Swapping side chains on a nanobody against an ArsR/SmtB regulator

The target was an ArsR/SmtB family metalloregulator, a transcription factor from Ostreibacterium oceani. Its site was largely helical, mixing small hydrophobic side chains with threonines and glutamines.

Target sequence: MNKIMNKMSQQFKALSDLSRLRIIAALCTYDELCACHLSELLGFANATITRHMALLIAADWVRRNKQGRWVYYRLNTDNPLVQALQPTLIQTFQSDATCQADTTRLAAIIVASAADQKLCKLSTH

Starting nanobody: QVQLQESGGGLVQAGGSLRLSCAASGSISSKYVMTWYRQAPGKQREWVATMLPDGRTYYASSVEGRFTLSRDNAKNTVYLQMNSLKPEDTAVYYCNLIQLVQAYWGQGTQVTVSS

Backbone model:
Amino acid sequence: MNKIMNKMSQQFKALSDLSRLRIIAALCTYDELCACHLSELLGFANATITRHMALLIAADWVRRNKQGRWVYYRLNTDNPLVQALQPTLIQTFQSDATCQADTTRLAAIIVASAADQKLCKLSTH
Amino acid sequence: QVQLQESGGGLVQAGGSLRLSCAASGSISSKYVMTWYRQAPGKQREWVATMLPDGRTYYASSVEGRFTLSRDNAKNTVYLQMNSLKPEDTAVYYCNLIQLVQAYWGQGTQVTVSS
């Protein structure tokens, strides 16, 4: 089994978790999200979010960027497997009631944090 | 597929009012999030206001009390009533619609507030 096949196996294993699928769905909808938004959405402690994101980053699904005290995440759209699978994943997520509800709840989380200026700024780009 | 069209921009004197419209067409869900952003020359795009599917509205502190969102569900249109306009409100205003795990953007409408 060559290096490319081992990487592909890791990439699919990273999506074999319902919480990580919800994170991917959120990042398909919102261009960039911070750890605090995901923590509130999923109801997990920041450490648990960090562990999930580490798995997604290691599998080239997600990129991380630190801006001051805030860590932001986005889909790694430069990766060929991510590019190829994203349309199919979006189609599946669009039919799922939890992913639909997450879209609305995340909007509320983002605007509430922007109004309070306590957690993260709302992304403008 | 969803298409968004902003309208209602223009030139107005400080203290004046404008009403922006964002009309959505195509396959529109009964549950969507509509957000207004604005971008002035040389500045980053900034959040202005958001309407959630249940009708709750949120505003940036710089516009709260002066701007009001409203919605006409029959026309799939969200309005931004902008009162007491200031030169600092000068920008291209963009509407953004999120539904069914997907985001859509309009082309923008220019608002210019002269002193």

All structures and outcomes here came from prediction rather than measurement, and real binding may differ. Nanobody numbering is sequential. The starting design, which was the first lead, met the target through its three CDR loops and its framework. Swapped residues always belong to the binder, and the residues they touch to the target.

The first variant had phenylalanine in place of Pro53 and tryptophan in place of Tyr58, CDR2 residues that touched the target's Thr104 and Val111 respectively. Grafting these onto the current lead loosened its predicted grip. Both contacts survived and Trp58 also reached Ala108, but the binder's Leu52 lost Ala107 and Ala108. The larger rings may have displaced it.

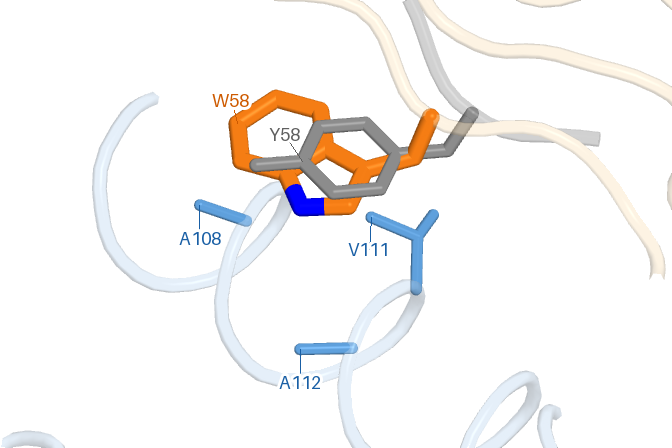
Tryptophan in place of Tyr58 near the target's Ala108, Val111 and Ala112, with the old side chain gray, the new orange and the target blue. Each close-up shows one of several predicted models, with close polar atoms joined by dashes; the text goes by what most predictions agree on, which may be fewer bonds.

In CDR3, glutamate went in place of Ile98, which lay against Thr29 and Tyr30, and asparagine in place of Leu100, which touched Gln100 and hydrogen-bonded to Gln94 through its backbone. Relative to the current lead, predicted binding deteriorated sharply. The variant could not be placed reliably, perhaps because a charge suited Ile98's hydrophobic contacts poorly.

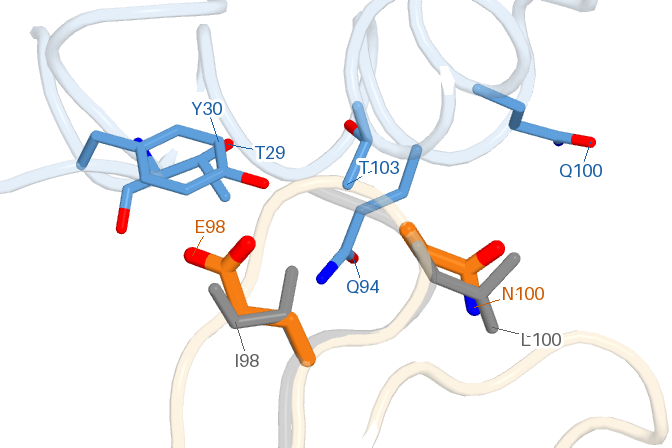
Glu98 and Asn100 overlaid on the lead's pose, near the target's Thr29, Tyr30, Gln94 and Gln100.

Next came tyrosine in place of Ile98 and glutamine in place of Val101. The valine nestled among the target's Ala25, Phe93, Gln94 and Cys99, with a backbone hydrogen bond to Thr29. With these swaps, the binder was predicted to rank far below the current lead. Its position was uncertain, and either longer side chain may have crowded the site.

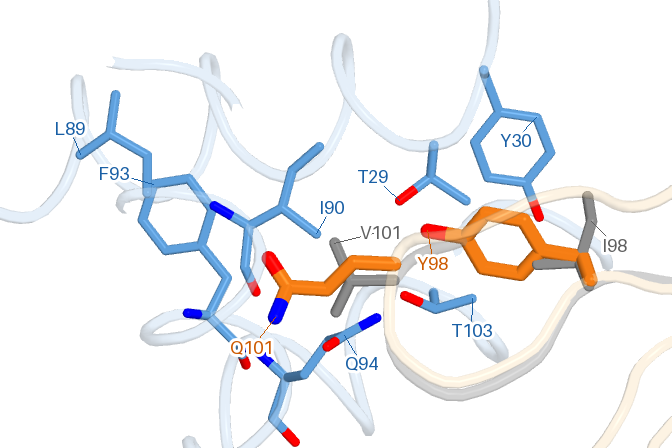
Tyr98 and Gln101 overlaid on the lead's pose, near the target's Thr29, Tyr30, Phe93 and Gln94.

Another variant put histidine in place of Gln102, which hydrogen-bonded to Gln94, and glutamate in place of Ala103, which only grazed Thr29. These swaps sent computed binding far down against the current lead. No dependable arrangement emerged, though the alanine's spot may have been unsuited to a long, charged side chain.

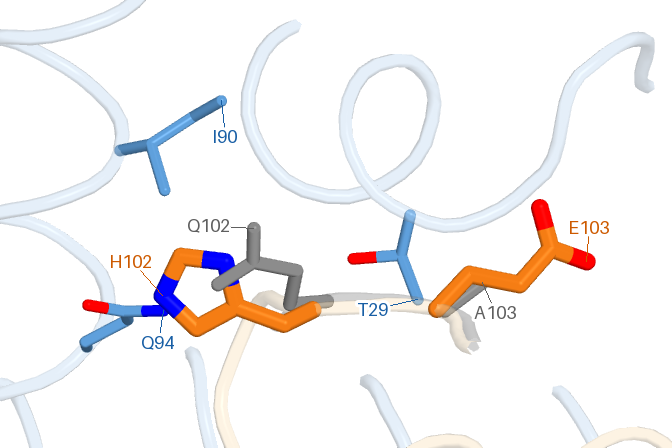
His102 and Glu103 overlaid on the lead's pose, near the target's Thr29, Ile90 and Gln94.

Serine in place of Leu100 and alanine in place of Val101 shrank the neighbors that met the target's Gln100 and Phe93, respectively. Modelled binding afterward was much worse than that of the current lead. The complex was poorly defined, possibly because alanine left the valine's niche underfilled.

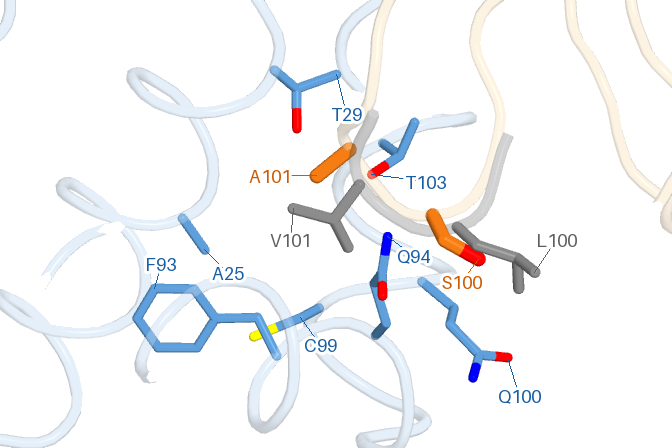
Ser100 and Ala101 overlaid on the lead's pose, near the target's Phe93, Gln94, Cys99 and Gln100.

Glutamine went in place of both Ile98 and Ala103, the residues beside the target's Thr29. Compared with the current lead, this was predicted to reduce affinity greatly. No trustworthy placement was found. Flexible amides may have fitted poorly where compact nonpolar groups had been.

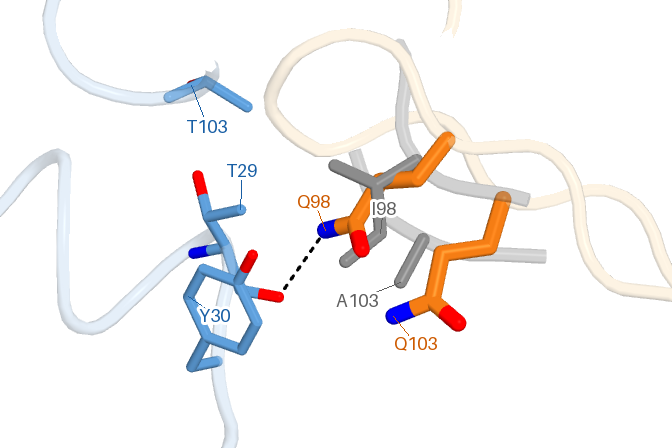
Gln98 and Gln103 near the target's Thr29, Tyr30 and Thr103.

Aspartate in place of Pro53, which touched Thr104, was paired with serine in place of Leu100, which met Gln94 and Gln100. Grafting them onto the current lead improved its predicted grip, and both were carried forward. Asp53 still touched Thr104, while Ser100 kept the backbone bond to Gln94 but lost Gln100. Small polar groups may have suited these polar neighbors, though neither swap could be credited alone. The result also pointed to Ala101 as the earlier liability.

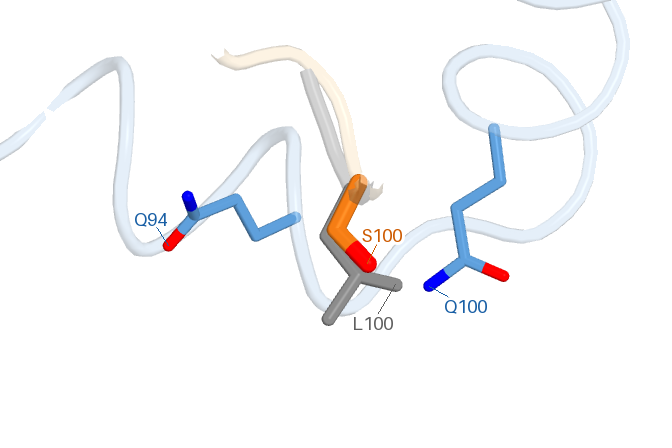
Serine in place of Leu100 near the target's Gln94 and Gln100.

In CDR2, aspartate went in place of Thr50, which touched Val111, and isoleucine in place of Leu52, which covered Ala107 and Ala108. Relative to the new lead, expected binding deteriorated severely. The variant found no convincing position. A charge against this nonpolar helix face was plausibly costly, and isoleucine's different branching may also have mattered.

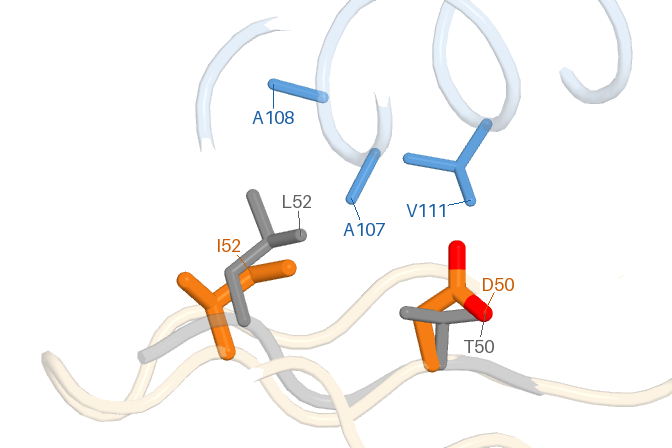
Asp50 and Ile52 overlaid on the lead's pose, near the target's Ala107, Ala108 and Val111.

Serine in place of Leu52, over the same alanines, came with methionine in place of Gln102, which now touched Ile90 as well as bonding to Gln94. With these, the binder likely ranked far below the current lead. Its placement was unreliable. Serine offered little hydrophobic surface, and methionine was a poor hydrogen-bonding substitute, so either could have been responsible.

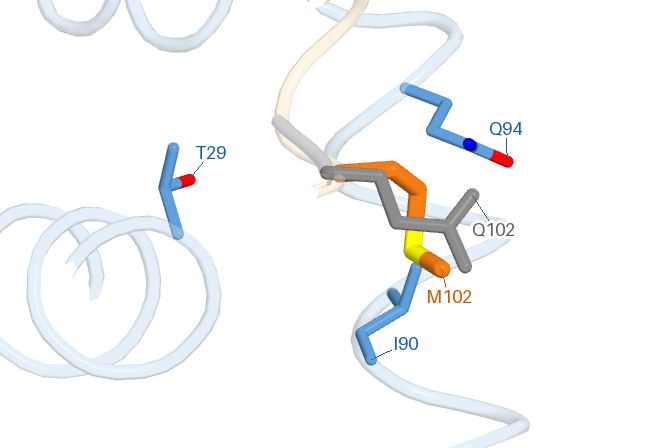
Methionine in place of Gln102 near the target's Thr29, Ile90 and Gln94.

Isoleucine in place of Leu52 and alanine in place of Val101 altered the contacts with the helix alanines and the Phe93 niche together. Predicted binding fell steeply against the current lead. The model settled on no clear complex, suggesting that these positions needed the right shape as well as hydrophobicity.

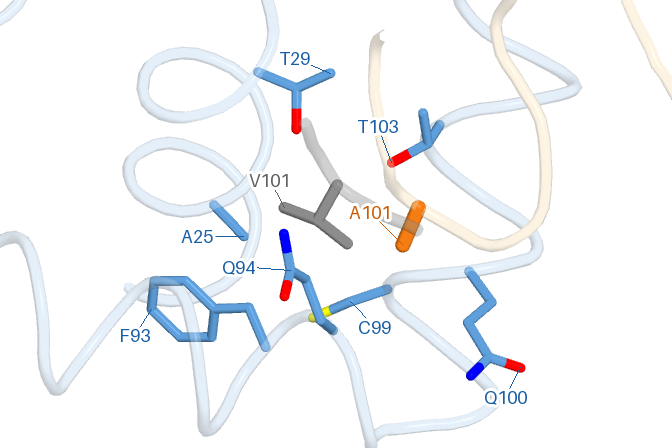
Alanine in place of Val101 near the target's Ala25, Thr29, Phe93 and Cys99.

A further variant had aspartate in place of Tyr58, which rested on Val111, and valine in place of Ile98, beside Thr29 and Tyr30. Computed binding afterward was worse than that of the current lead. Those contacts persisted, Val98 also touched the target's Thr103, and the binder's Val101 gained a backbone bond to that threonine. The binder's Tyr37 reached Thr124 too. These gains did not explain the decline, but trading a ring for a charge beside Val111 might have.

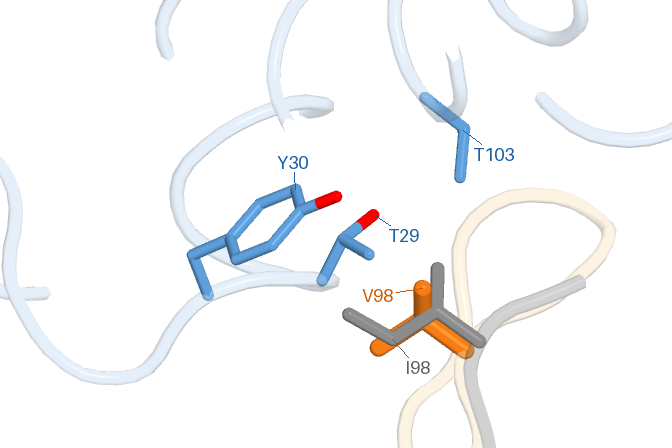
Valine in place of Ile98 near the target's Thr29, Tyr30 and Thr103.

Glycine went in place of Asp53, which touched Thr104, and arginine in place of Tyr59, which had no lasting contact. Compared with the current lead, the pair was predicted to reduce affinity greatly. Neither new residue engaged the target steadily. Losing Thr104 may have hurt, as might a more flexible CDR2 or the added positive charge.

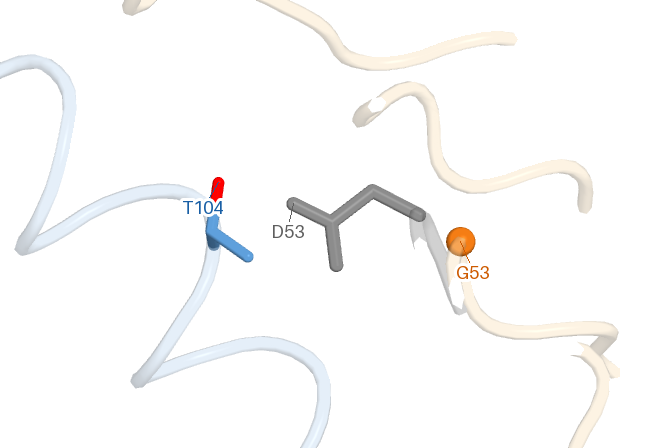
Glycine in place of Asp53 near the target's Thr104.

Histidine in place of Ser100, whose backbone bonded to Gln94, accompanied threonine in place of Val101 in the Phe93 niche. Grafting them onto the current lead greatly loosened its modelled grip. No reliable binding mode appeared. Threonine matches valine's shape, so its hydroxyl may have been unwelcome there, although the bulkier histidine could also have interfered.

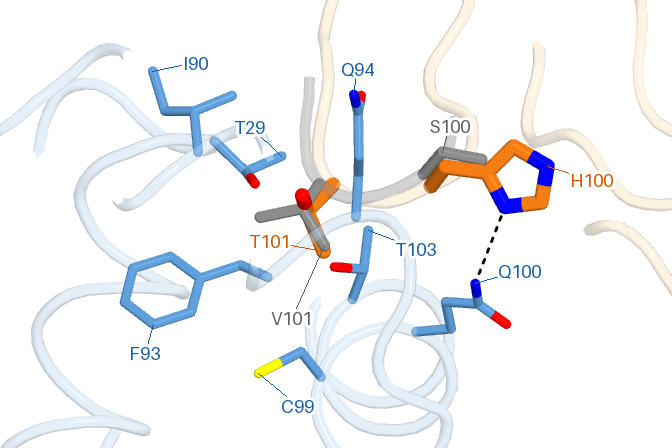
His100 and Thr101 near the target's Phe93, Gln94, Cys99 and Gln100.

Leucine went in place of CDR2's Thr57, which made no steady contact, and histidine in place of Gln102, which met Ile90 and Gln94. Relative to the current lead, predicted binding improved, and both swaps were kept. Leu57 made no steady contact either, while His102 retained the Gln94 bond but lost Ile90. The binder's Val101 lost Ala25, and its Ser100 exchanged its old bond for one to Gln94's backbone and one from its own backbone to Thr103. This reseating of CDR3 may have helped, though the swaps were not separated. Glu103 now looked the likelier problem in the earlier His102 variant.

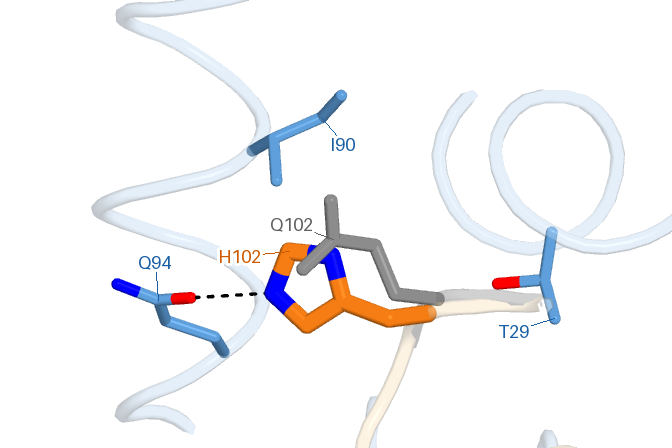
Histidine in place of Gln102 near the target's Thr29, Ile90 and Gln94.

Aspartate in place of Tyr58, against Val111, was combined with tyrosine in place of Val101, amid Phe93, Gln94 and Cys99. With these swaps, the binder was expected to rank far below the current lead. It could not be positioned with confidence. Tyrosine was probably too large for the niche, and Asp58 may have added to the cost.

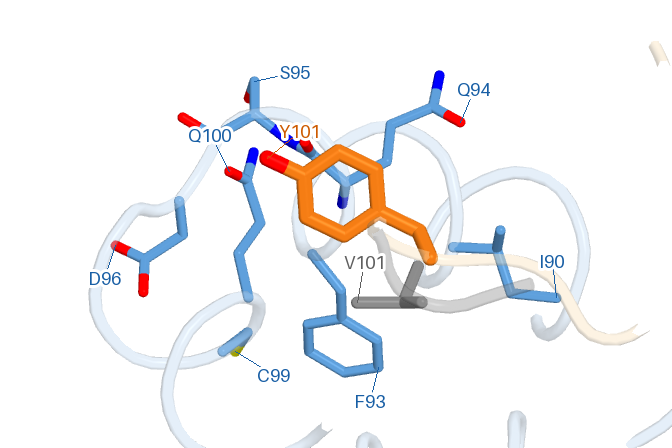
Tyr101 overlaid on the lead's pose, near the target's Ile90, Phe93, Gln94 and Cys99.

Phenylalanine in place of Asp53, beside Thr104, came with isoleucine in place of Ser100, which bonded to Gln94 and Thr103. Computed binding dropped far below that of the current lead. The complex was ill defined. Isoleucine lacked serine's hydroxyl, and both variants containing Phe53 had lost ground, hinting that hydrophobic bulk suited these spots poorly.

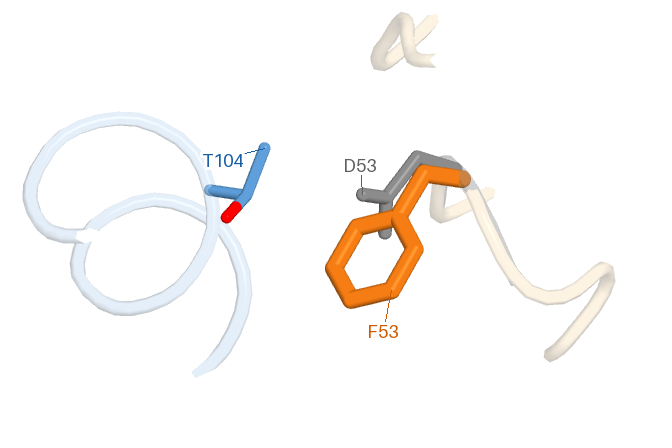
Phe53 overlaid on the lead's pose, near the target's Thr104.

The best design overall carried Asp53, Leu57, Ser100 and His102. It was predicted to bind far better than the start, with moderate confidence in its interface.

Final nanobody: QVQLQESGGGLVQAGGSLRLSCAASGSISSKYVMTWYRQAPGKQREWVATMLDDGRLYYASSVEGRFTLSRDNAKNTVYLQMNSLKPEDTAVYYCNLIQSVHAYWGQGTQVTVSS

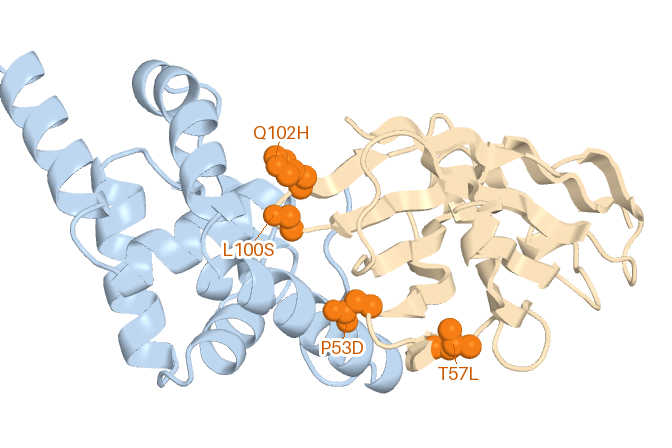
The final complex, with the target pale blue, the binder pale orange and the changed side chains as orange spheres.

The predictions favored nonpolar cover for the target's Ala107, Ala108 and Val111, supplied by the binder's Val33, Thr50, Leu52 and Tyr58. The framework extended the interface, with Trp47 on Val111, Ala114, Ala115 and Leu122, Tyr37 and Arg45 on Thr124, Trp105 on His125, and Ser61 bonded to Gln117, though none of these was varied. In CDR3, they favored compact hydrophobic residues, Ile98 against the target's Tyr30 and Val101 among Phe93, Gln94 and Cys99. Polar surroundings appeared to suit polar partners: Asp53 beside Thr104, and Ser100 and His102 bonding to Gln94. Since all swaps came in pairs, the cautions remain inferences, but the predictions argued against acidic residues at binder positions 50, 58, 98 and 103, glycine or a large ring at 53, and departures from Leu52 or Val101.